# Tuning an antibody Fv against UPF0102 protein A2W34_01670

The target is UPF0102 protein A2W34_01670 from Chloroflexota, possibly one domain of it. Its site combines a helix bearing hydrophobic side chains and arginines with a neighboring loop and strand.

Target sequence: MTRARRDLGAFGERVAAAHLEATGYRIRERNFRTREGEIDIIAERGETLVFVEVRTRRGDALGTAAESVTASKAARIIATAQAYAQAAENCPADQRIDVIALSLAADGRVLSLEHIEGAIDDPGSG

Starting antibody Fv: VH: EVQLVESGAEVKKPGSSVKVSCKASGDSFDEYQLSWVRQAPGQGLEWMGGIITDYGILNYAQKFQGRVTITADESTSTAYMELSSLRSEDTAVYYCARALIRFSSSGSLILAMDVWGQGTTVTVSS VL: QSALTQPASVSGSLGQSVTISCTGSSSNIGGGNPASWYQQHPGKAPNLMIYDTNRASGVSNRFSGSKSGNTASLTISGLQAEDEADYYCSSHINPFVIVFGGGTKLTVL

The two are predicted to dock like this:
């Protein structure tokens, strides 16, 4: 990963965190990792625990950043979320996996920021 | 708190370029875009462009696309705005300003310029 | 040709209220992109007053912001002589591309 790509991902995560806090979420943890994968942001609002994948994508002709989450990536996020929930204290019963997507034009302009609630469903939904 | 100090007044000939600096001092814990705004004598405010300095994300107003170049030197906490092919109509005060990246409670992006430089007068005359 | 339309001038008497409008389109305010408001006295840099409907730090509660459809509004109550200034609204058209209104000169009578 080049420094520019890492820097863009860090920007996306910080903007996502600011967006979550402004809209009533409390951040529990960032960059949670296991052998199965990683979760960018873990937050809660009310009785719901929310696992947030932050996606950043260049090129408006290639679809949205939300459309770039593969089945393999989704499975790793789900497994990592389950590991967190099993180990965490005071874990809310309702759990959800969201995507916050930053889309950029080819020239680097930010085209959109979207919070997509429930973007990744439970794997049993097929 | 962030303070912005700009370089001194400039007198330029038509067809030349001008490069205005903006040095930031103080700590910033918020994400922001360092913006450039100009104001011709007796006229309104015109946003020219901005840079999210730590990430190199650039945005330009369409009117200035191709004539304005914004750069940053993170080691000196200094941003630069260069305007090329100067015309008499470019005579103005050039401000740098910190545009804080905020969100409403409904999740809408807010860009608010809460800290301004003192302004740099650029005069273009033959 | 500002993307945001403001009246060129407004006036009000000491102690009264005035409202300054800022009308945009679906590409900015009408698309849900919040407005911000700036006050500028002659020879000085602009000063942030309102972002969306919130007052900036240190701004008197005589200043308030509101919005409806394509229009954001700045209301100044209890007018004082020091409120005489130029007022600009701003919004954005893409994330991080900022636009200003043409400005409104407030005269306090």
């Amino acid at each position: 990963m080049t420094r520019a790509r890492r820097d863009l991902g860090a920007f996306g995560e910080r903007v996502a965190a600011a967006h979550l806090e402004a809209t009533g979420y409390r951040i529990r943890e960032r960059n949670f990792r296991t052998r199965e994968g990683e979760i960018d942001i873990i937050a809660e609002r009310g009785e719901t625990l929310v696992f947030v994948e932050v996606r950043t994508r260049r090129g408006d002709a290639l679809g949205t950043a939300a459309e770039s989450v593969t089945a393999s990536k989704a499975a790793r996020i789900i497994a990592t979320a389950q590991a967190y929930a099993q180990a965490a204290e005071n874990c809310p019963a309702d759990q959800r996996i969201d995507v916050i997507a930053l889309s950029l034009a080819a020239d680097g302009r930010v085209l959109s920021l979207e919070h997509i609630e429930g973007a990744i469903d439970d794997p049993g939904s097929g | 708190e962030v303070q912005l100090v700009e370089s001194g007044a400039e007198v330029k000939k038509p067809g030349s370029s001008v490069k205005v600096s903006c040095k930031a001092s103080g700590d910033s814990f918020d994400e922001y875009q360092l913006s450039w705004v100009r104001q011709a004598p007796g006229q309104g405010l015109e946003w020219m462009g901005g840079i999210i300095t730590d990430y190199g994300i650039l945005n330009y107003a369409q009117k200035f696309q191709g004539r304005v170049t914004i750069t940053a030197d993170e080691s000196t906490s200094t941003a630069y705005m260069e305007l090329s092919s100067l015309r008499s109509e470019d005579t103005a005060v050039y401000y740098c300003a910190r545009a804080l990246i905020r969100f409403s409670s409904s999740g809408s992006l807010i860009l608010a310029m809460d800290v301004w430089g003192q302004g740099t007068t650029v005069t273009v005359s033959s | 040709q500002s993307a945001l339309t403001q009246p060129a001038s407004v006036s009000g008497s000491l102690g009264q209220s005035v409202t300054i409008s800022c009308t945009g389109s679906s590409s900015n305010i009408g698309g849900g992109n919040p407005a911000s408001w700036y006050q500028q006295h002659p020879g000085k840099a602009p000063n942030l007053m309102i972002y969306d409907t919130n007052r900036a730090s240190g701004v008197s509660n005589r200043f308030s912001g509101s919005k409806s459809g394509n229009t954001a509004s700045l209301t100044i109550s209890g007018l004082q002589a020091e409120d005489e200034a130029d007022y600009y609204c701003s919004s954005h058209i893409n994330p991080f591309v900022i636009v200003f209104g043409g400005g409104t000169k407030l005269t306090v009578l």

All structures and binding effects here are computed, and only experiments could confirm them. H: and L: mark the binder's heavy and light chains, while target residues have no prefix. Numbering is sequential along each chain.

In the starting model, H:Ile52, H:Tyr55, H:Ile57 and H:Ile101 surround the target's Phe11, and H:Glu31 forms a salt bridge with Arg14. H:Phe103 rests against Val15, Ala18, His19 and Leu113. Each variant is built on and compared with the working design, meaning the best so far.

## 1. L:Asn94Glu

L:Asn94, in CDR-L3, just grazes Val110. Is the L:Asn94Glu variant worth synthesizing for tighter binding?

Prediction: No, it is expected to bind far worse and is set aside. The model cannot place it reliably. A charge beside hydrophobic Val110 may be costly, though such a faint contact hardly explains so large a drop.

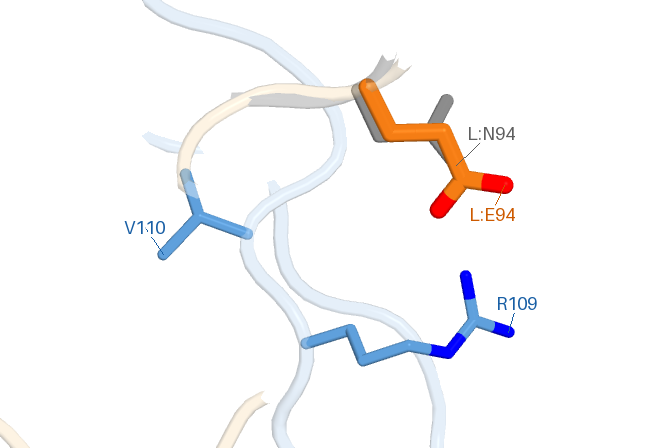
L:Asn94Glu is overlaid on the earlier pose near Arg109 and Val110, with the old side chain gray, the new one orange and target residues blue. Here and below, any dashes link polar atoms that lie close in one sampled model; the text goes by what most predictions agree on, which may be fewer bonds.

## 2. H:Asn59Arg + L:Pro95Gln

H:Asn59, in CDR-H2, brushes Arg109 and Val110, while L:Pro95, in CDR-L3, lies against Val110, Leu111 and Ser112. If I introduce H:Asn59Arg + L:Pro95Gln, what happens to binding?

Prediction: Computed binding decreases sharply, with no dependable pose, and neither mutation is kept. Arginine may repel Arg109, and glutamine may be too polar for its surroundings, but their effects cannot be separated.

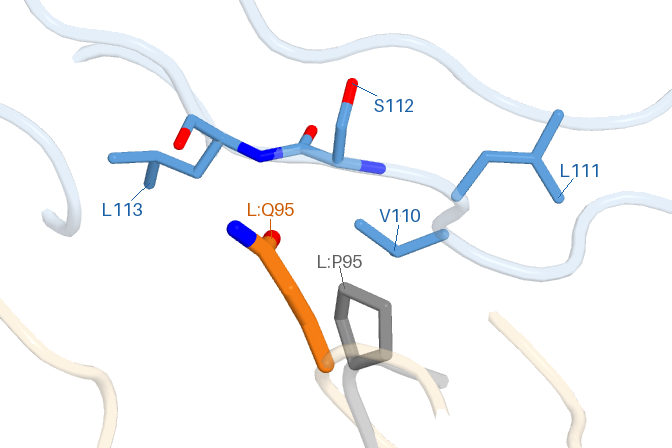
L:Pro95Gln is overlaid on the earlier pose beside Val110, Leu111, Ser112 and Leu113.

## 3. H:Ile52Arg + H:Asn59Ser

In CDR-H2, H:Ile52 presses against Phe11, and H:Asn59 skims Arg109 and Val110. Does H:Ile52Arg + H:Asn59Ser strengthen, weaken or preserve binding?

Prediction: It weakens it greatly, by this estimate, and the pair is dropped. No convincing complex emerges. Putting a charge in the hydrophobic cluster around Phe11 is a plausible cause, although losing H:Asn59, as variant 2 also does, could matter.

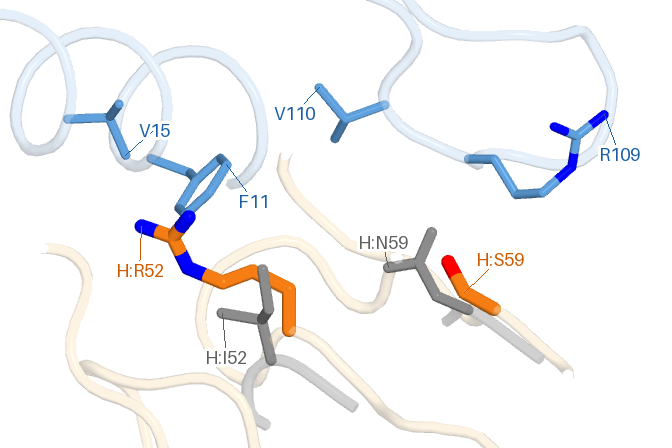
H:Ile52Arg + H:Asn59Ser is overlaid on the earlier pose with Phe11, Val15, Arg109 and Val110.

## 4. L:Pro95Val

L:Pro95 sits against the target's stretch from Val110 to Ser112. Is L:Pro95Val worth making if the goal is tighter binding?

Prediction: Yes, likely worth it. Modelled binding improves, and this becomes the working design. The valine contacts Leu113 in place of proline's former partners. Its branched hydrocarbon side chain probably suits the leucine, and removing proline's backbone constraint may help the loop settle.

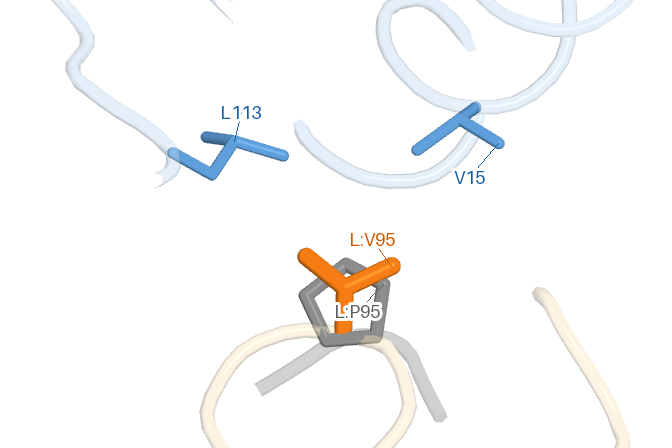
L:Pro95Val appears with Val15 and Leu113, the old binder overlaid on the new pose.

## 5. L:Phe96Trp

In the working design, L:Phe96 of CDR-L3 now meets Phe11. What happens to binding with L:Phe96Trp?

Prediction: Binding is expected to fall steeply, so phenylalanine stays. The variant has no trustworthy pose to inspect. Tryptophan is also aromatic, but its larger double ring may not fit beside Phe11.

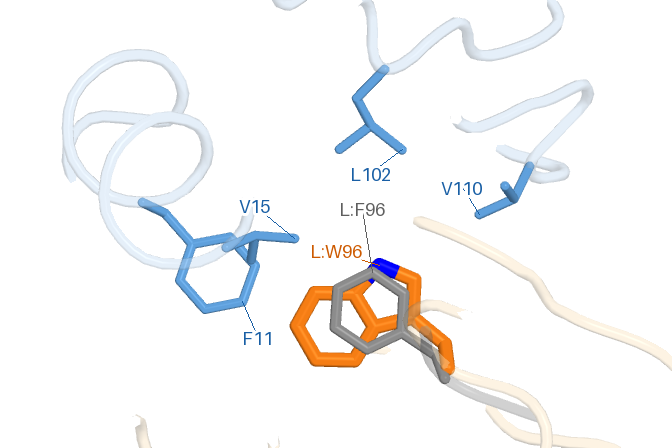
L:Phe96Trp is overlaid on the earlier pose among Phe11, Val15, Leu102 and Val110.

## 6. H:Phe29Asp

H:Phe29, in CDR-H1, makes only glancing contact with Arg6. Would H:Phe29Asp strengthen, weaken or preserve binding?

Prediction: It strengthens it, by this estimate, and joins the working design. The aspartate hydrogen-bonds to Arg6 through its backbone. A negative charge may also suit this arginine-rich edge, although no salt bridge from the new side chain appears.

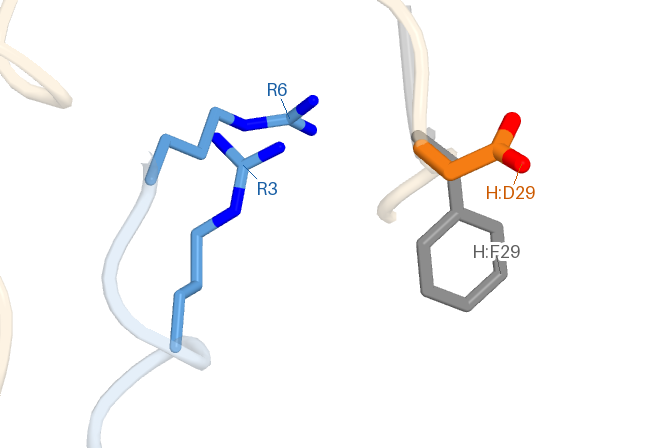
H:Phe29Asp is shown with Arg3 and Arg6.

## 7. H:Ser106Lys

H:Ser106, in CDR-H3, lightly touches Glu21. Is H:Ser106Lys worth synthesizing for a tighter complex?

Prediction: Probably not; computed binding looks about the same, and serine stays. Lysine still only grazes Glu21, forming no salt bridge despite the opposite charges. Elsewhere, the H:Asp30 backbone gains a hydrogen bond to Arg3 without evident benefit.

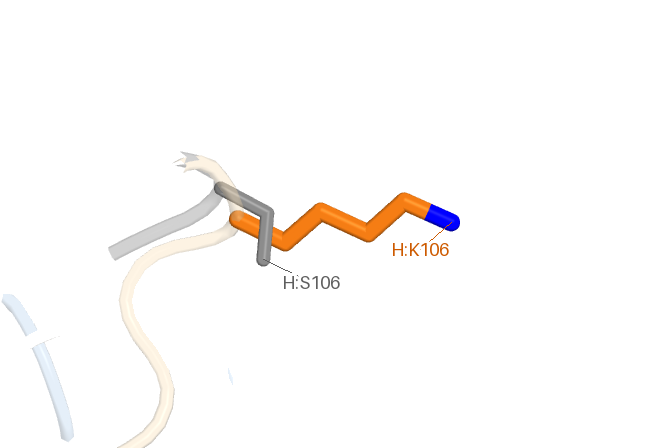
H:Ser106Lys is shown with no target residue close enough to draw.

## 8. H:Leu58Ser

H:Leu58, in CDR-H2, leans on Arg109 and forms backbone-to-backbone hydrogen bonds with Gly108 and Val110. If I introduce H:Leu58Ser, how does binding respond?

Prediction: Modelled binding decreases greatly, and leucine is retained. The variant's placement is uncertain. Serine has the same backbone groups, so the leucine side chain may be what holds this segment in position to pair with the target loop.

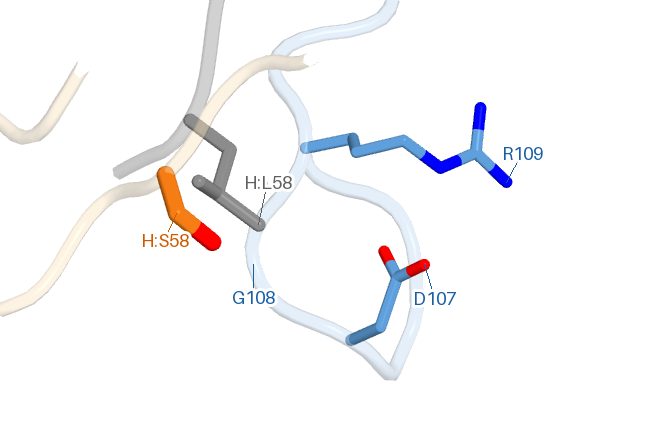
H:Leu58Ser is shown beside Asp107, Gly108 and Arg109.

## 9. H:Tyr55Asn

H:Tyr55, in CDR-H2, nestles among Arg6, Asp7, Leu8 and Phe11. It hydrogen-bonds to Arg14 and, through its backbone, to Arg58. What is the best estimate of binding after H:Tyr55Asn?

Prediction: It is expected to be much weaker, so tyrosine stays. No reliable pose is found. Asparagine can form hydrogen bonds, but probably lacks the reach and broad surface to engage these neighbors together.

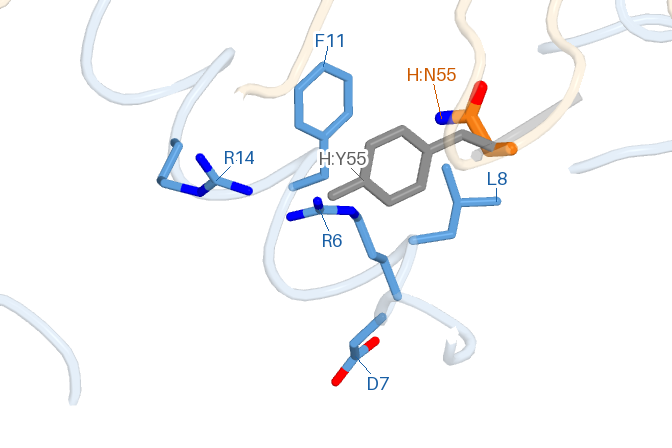
H:Tyr55Asn is overlaid on the earlier pose with Arg6, Asp7, Leu8, Phe11 and Arg14.

## 10. H:Gly56Trp

The backbone of H:Gly56, in CDR-H2, hydrogen-bonds to Arg58. Is H:Gly56Trp worth making for tighter binding?

Prediction: Probably not; modelled binding is essentially unchanged, and glycine remains. Tryptophan keeps the backbone bond and adds no packing. The position seems to have room for bulk without rewarding it.

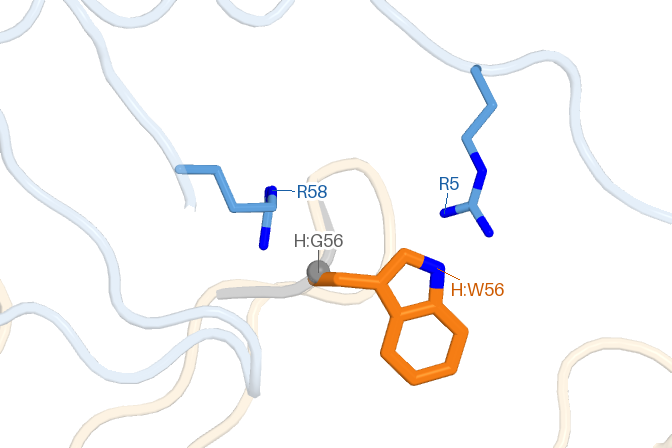
H:Gly56Trp is shown with Arg5 and Arg58.

## 11. H:Thr53Glu + L:His92Tyr

Neither H:Thr53 in CDR-H2 nor L:His92 in CDR-L3 consistently touches the target. What happens if I introduce H:Thr53Glu + L:His92Tyr?

Prediction: Computed binding decreases, and the pair is discarded. The new residues make no lasting contact either, but H:Ile57 loses its packing against Leu104. This suggests an indirect effect on loop shape, which could come from either mutation.

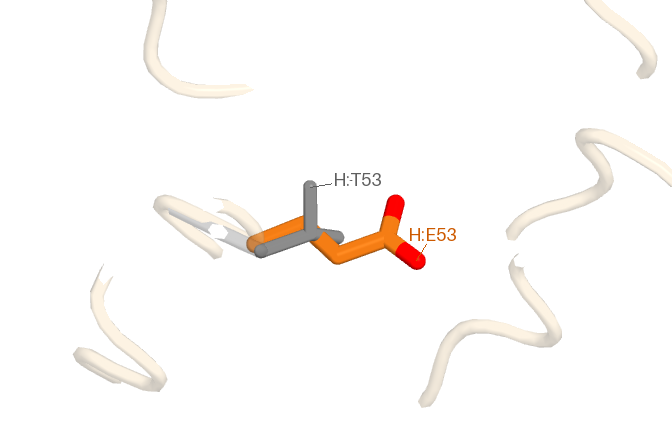
H:Thr53Glu is shown with no target residue within drawing distance.

## 12. H:Ser106Ile + H:Ser108Asp

In CDR-H3, H:Ser106 skims Glu21 and H:Ser108 skims Ala18. Does H:Ser106Ile + H:Ser108Asp strengthen, weaken or preserve binding?

Prediction: It weakens it severely, by this estimate, so both serines stay. Isoleucine just reaches Thr23, aspartate finds no stable partner, and the binder shifts. H:Asp29 moves its backbone bond from Arg6 to Arg14, H:Glu31 loses its Arg6 salt bridge, and H:Tyr55 leaves Leu8. New packing of H:Glu31 against Arg14 and H:Ile52 against Phe11 apparently cannot compensate. Either mutation could drive the shift.

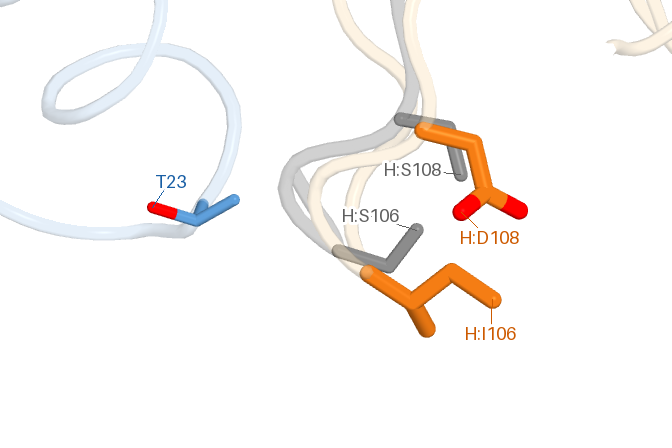
H:Ser106Ile + H:Ser108Asp appears near Thr23, the old binder overlaid on the new pose.

## 13. H:Glu31Asp

H:Glu31, in CDR-H1, lies against Arg6 and Phe11 and forms salt bridges with Arg6 and Arg14. Is H:Glu31Asp worth synthesizing?

Prediction: No, it is expected to bind worse, and glutamate stays. Aspartate contacts only Arg14, keeping that salt bridge. The pose shifts, and H:Asp29 and H:Asp54 lose their bonds to Arg6. In exchange, H:Asp29 bonds to Arg14, H:Ile52 meets Phe11 and H:Phe103 meets His19. Since the charge is unchanged, glutamate's extra length probably supports the earlier arrangement.

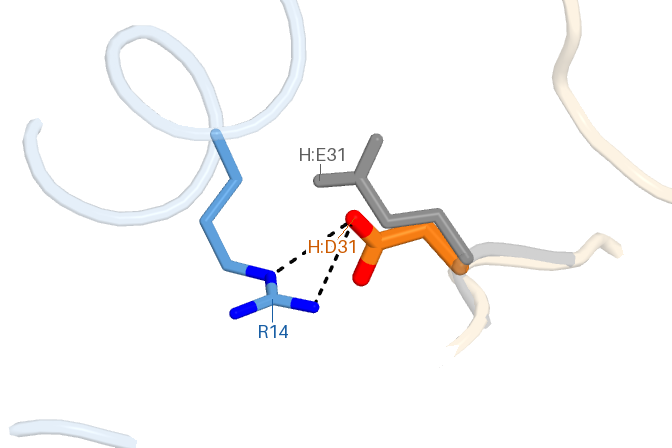
H:Glu31Asp appears with Arg14, the old binder overlaid on the new pose.

## 14. H:Ile57Val

H:Ile57, in CDR-H2, fits against Phe11 and Leu104. If I make H:Ile57Val, what happens to binding?

Prediction: Modelled binding decreases, so isoleucine is kept. Valine only brushes Leu8, Leu104, Gly108 and Val110. H:Ile52 gains contact with Phe11, while H:Phe103 loses Val15. Removing one carbon likely leaves this hydrophobic space underfilled.

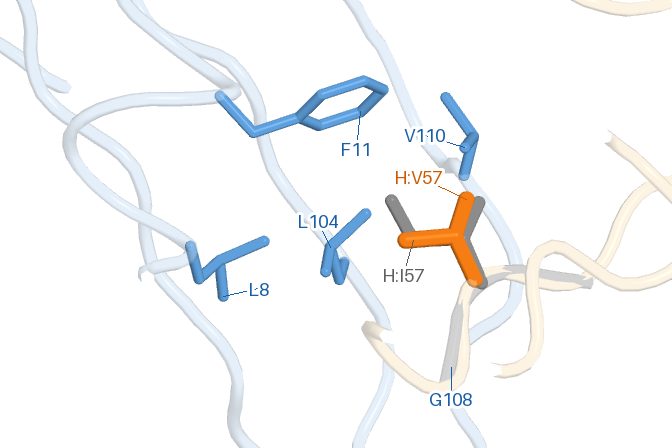
H:Ile57Val is shown among Leu8, Phe11, Leu104, Gly108 and Val110.

## 15. L:Ala35Val

L:Ala35, in CDR-L1, has no persistent contact with the target. Would L:Ala35Val strengthen, weaken or preserve binding?

Prediction: It roughly preserves it, by this estimate, and is not adopted. Valine does not engage the target either, which probably explains why the added bulk matters little.

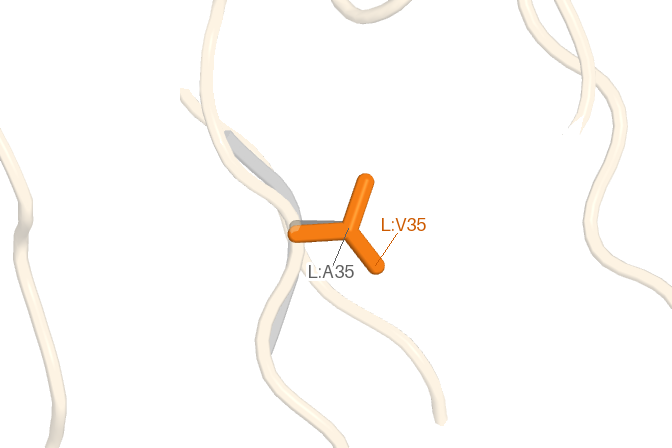
L:Ala35Val is shown with no target residue near enough to include.

## 16. L:Pro34Lys + L:Asn94Ile

In the working design, neither L:Pro34 in CDR-L1 nor L:Asn94 in CDR-L3 stays in contact with the target. Is L:Pro34Lys + L:Asn94Ile worth making?

Prediction: Yes, likely so. Computed binding improves, and both mutations enter the working design. Lysine has no regular target partner, and isoleucine only grazes Leu113. Elsewhere, L:Phe96 gains packing against Val15, while H:Gly56 loses its backbone bond to Arg58. CDR-L3 may sit better on the hydrophobic patch, but neither mutation can be credited alone.

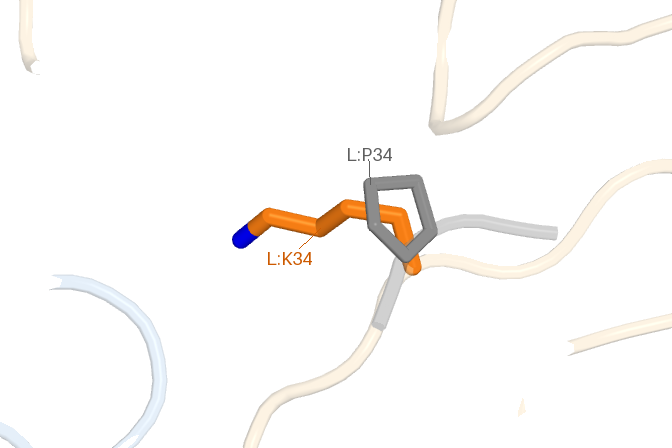
L:Pro34Lys is shown with no target residue close enough to draw.

## 17. H:Tyr55Trp + L:Phe96Val

H:Tyr55 contacts Arg6, Asp7, Leu8 and Phe11 and hydrogen-bonds to Arg14 and Arg58, while L:Phe96 covers Phe11 and Val15. What happens with H:Tyr55Trp + L:Phe96Val?

Prediction: Binding is expected to drop sharply, and the pair is rejected. Tryptophan keeps most of tyrosine's contacts and bonds to the Arg6 backbone, but loses Asp7 and the Arg14 hydrogen bond. Valine meets Val110 instead of Phe11 and Val15. H:Glu31 also leaves Phe11, although H:Ile52 gains it and L:Ile94 settles against Leu113. The contacts lost at either mutated position could account for the decline.

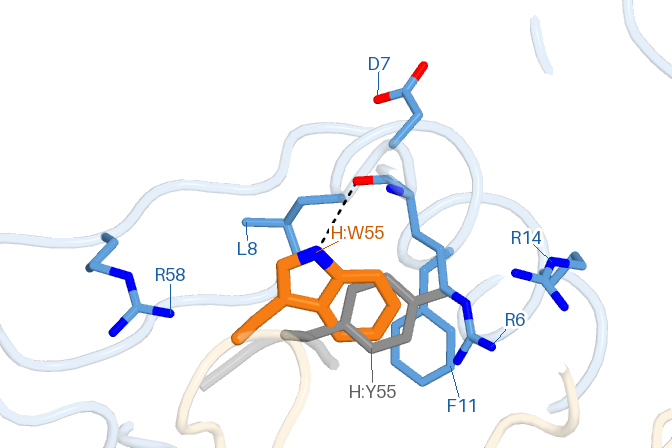
H:Tyr55Trp is shown with Arg6, Asp7, Leu8, Phe11, Arg14 and Arg58.

## Which design comes out best?

The best design carries H:Phe29Asp + L:Pro34Lys + L:Asn94Ile + L:Pro95Val. It is predicted to bind far better than the starting Fv, though confidence in its modelled interface is only moderate.

Final sequence: VH: EVQLVESGAEVKKPGSSVKVSCKASGDSDDEYQLSWVRQAPGQGLEWMGGIITDYGILNYAQKFQGRVTITADESTSTAYMELSSLRSEDTAVYYCARALIRFSSSGSLILAMDVWGQGTTVTVSS VL: QSALTQPASVSGSLGQSVTISCTGSSSNIGGGNKASWYQQHPGKAPNLMIYDTNRASGVSNRFSGSKSGNTASLTISGLQAEDEADYYCSSHIIVFVIVFGGGTKLTVL

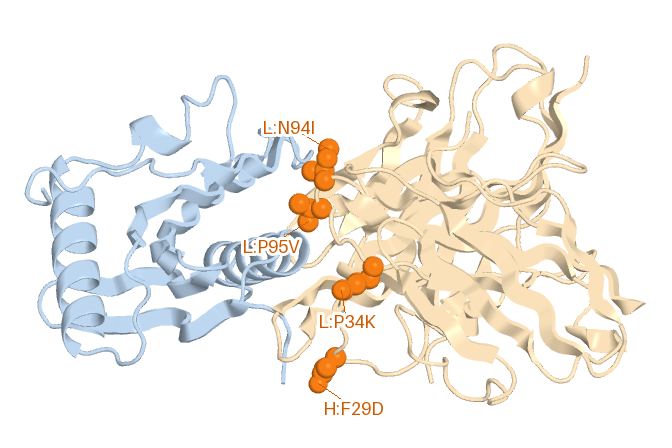
The final complex shows the target in pale blue, the binder in pale orange and side chains that differ from the start as orange spheres.

## What does this target want from a binder?

The predictions favor closely fitted hydrophobic side chains around Phe11 and Val15: tyrosine at H:55, which also bonds to Arg14, isoleucine at H:57 and phenylalanine at L:96. H:Phe103 lies along the same helix, though no variant tests it. Near Leu113, they favor valine at L:95 and possibly isoleucine at L:94, which is only assessed alongside lysine at L:34.

The arginine-rich edge appears to suit acidic residues: glutamate at H:31 reaching Arg14, aspartate at H:29, and the unmutated H:Asp54 pairing with Arg3 and Arg6. At the target's loop from Gly108 to Val110, the models favor leucine at H:58, combining backbone pairing with side-chain packing.

The predictions argue against shortening H:Glu31, H:Tyr55, H:Ile57 or H:Leu58, enlarging L:Phe96, or placing glutamate at L:94. Paired mutations also suggest, less firmly, avoiding arginine at H:52 and changes at H:59. Extra bulk or charge that finds no partner, as in the single mutations at H:56, H:106 and L:35, brings no predicted gain.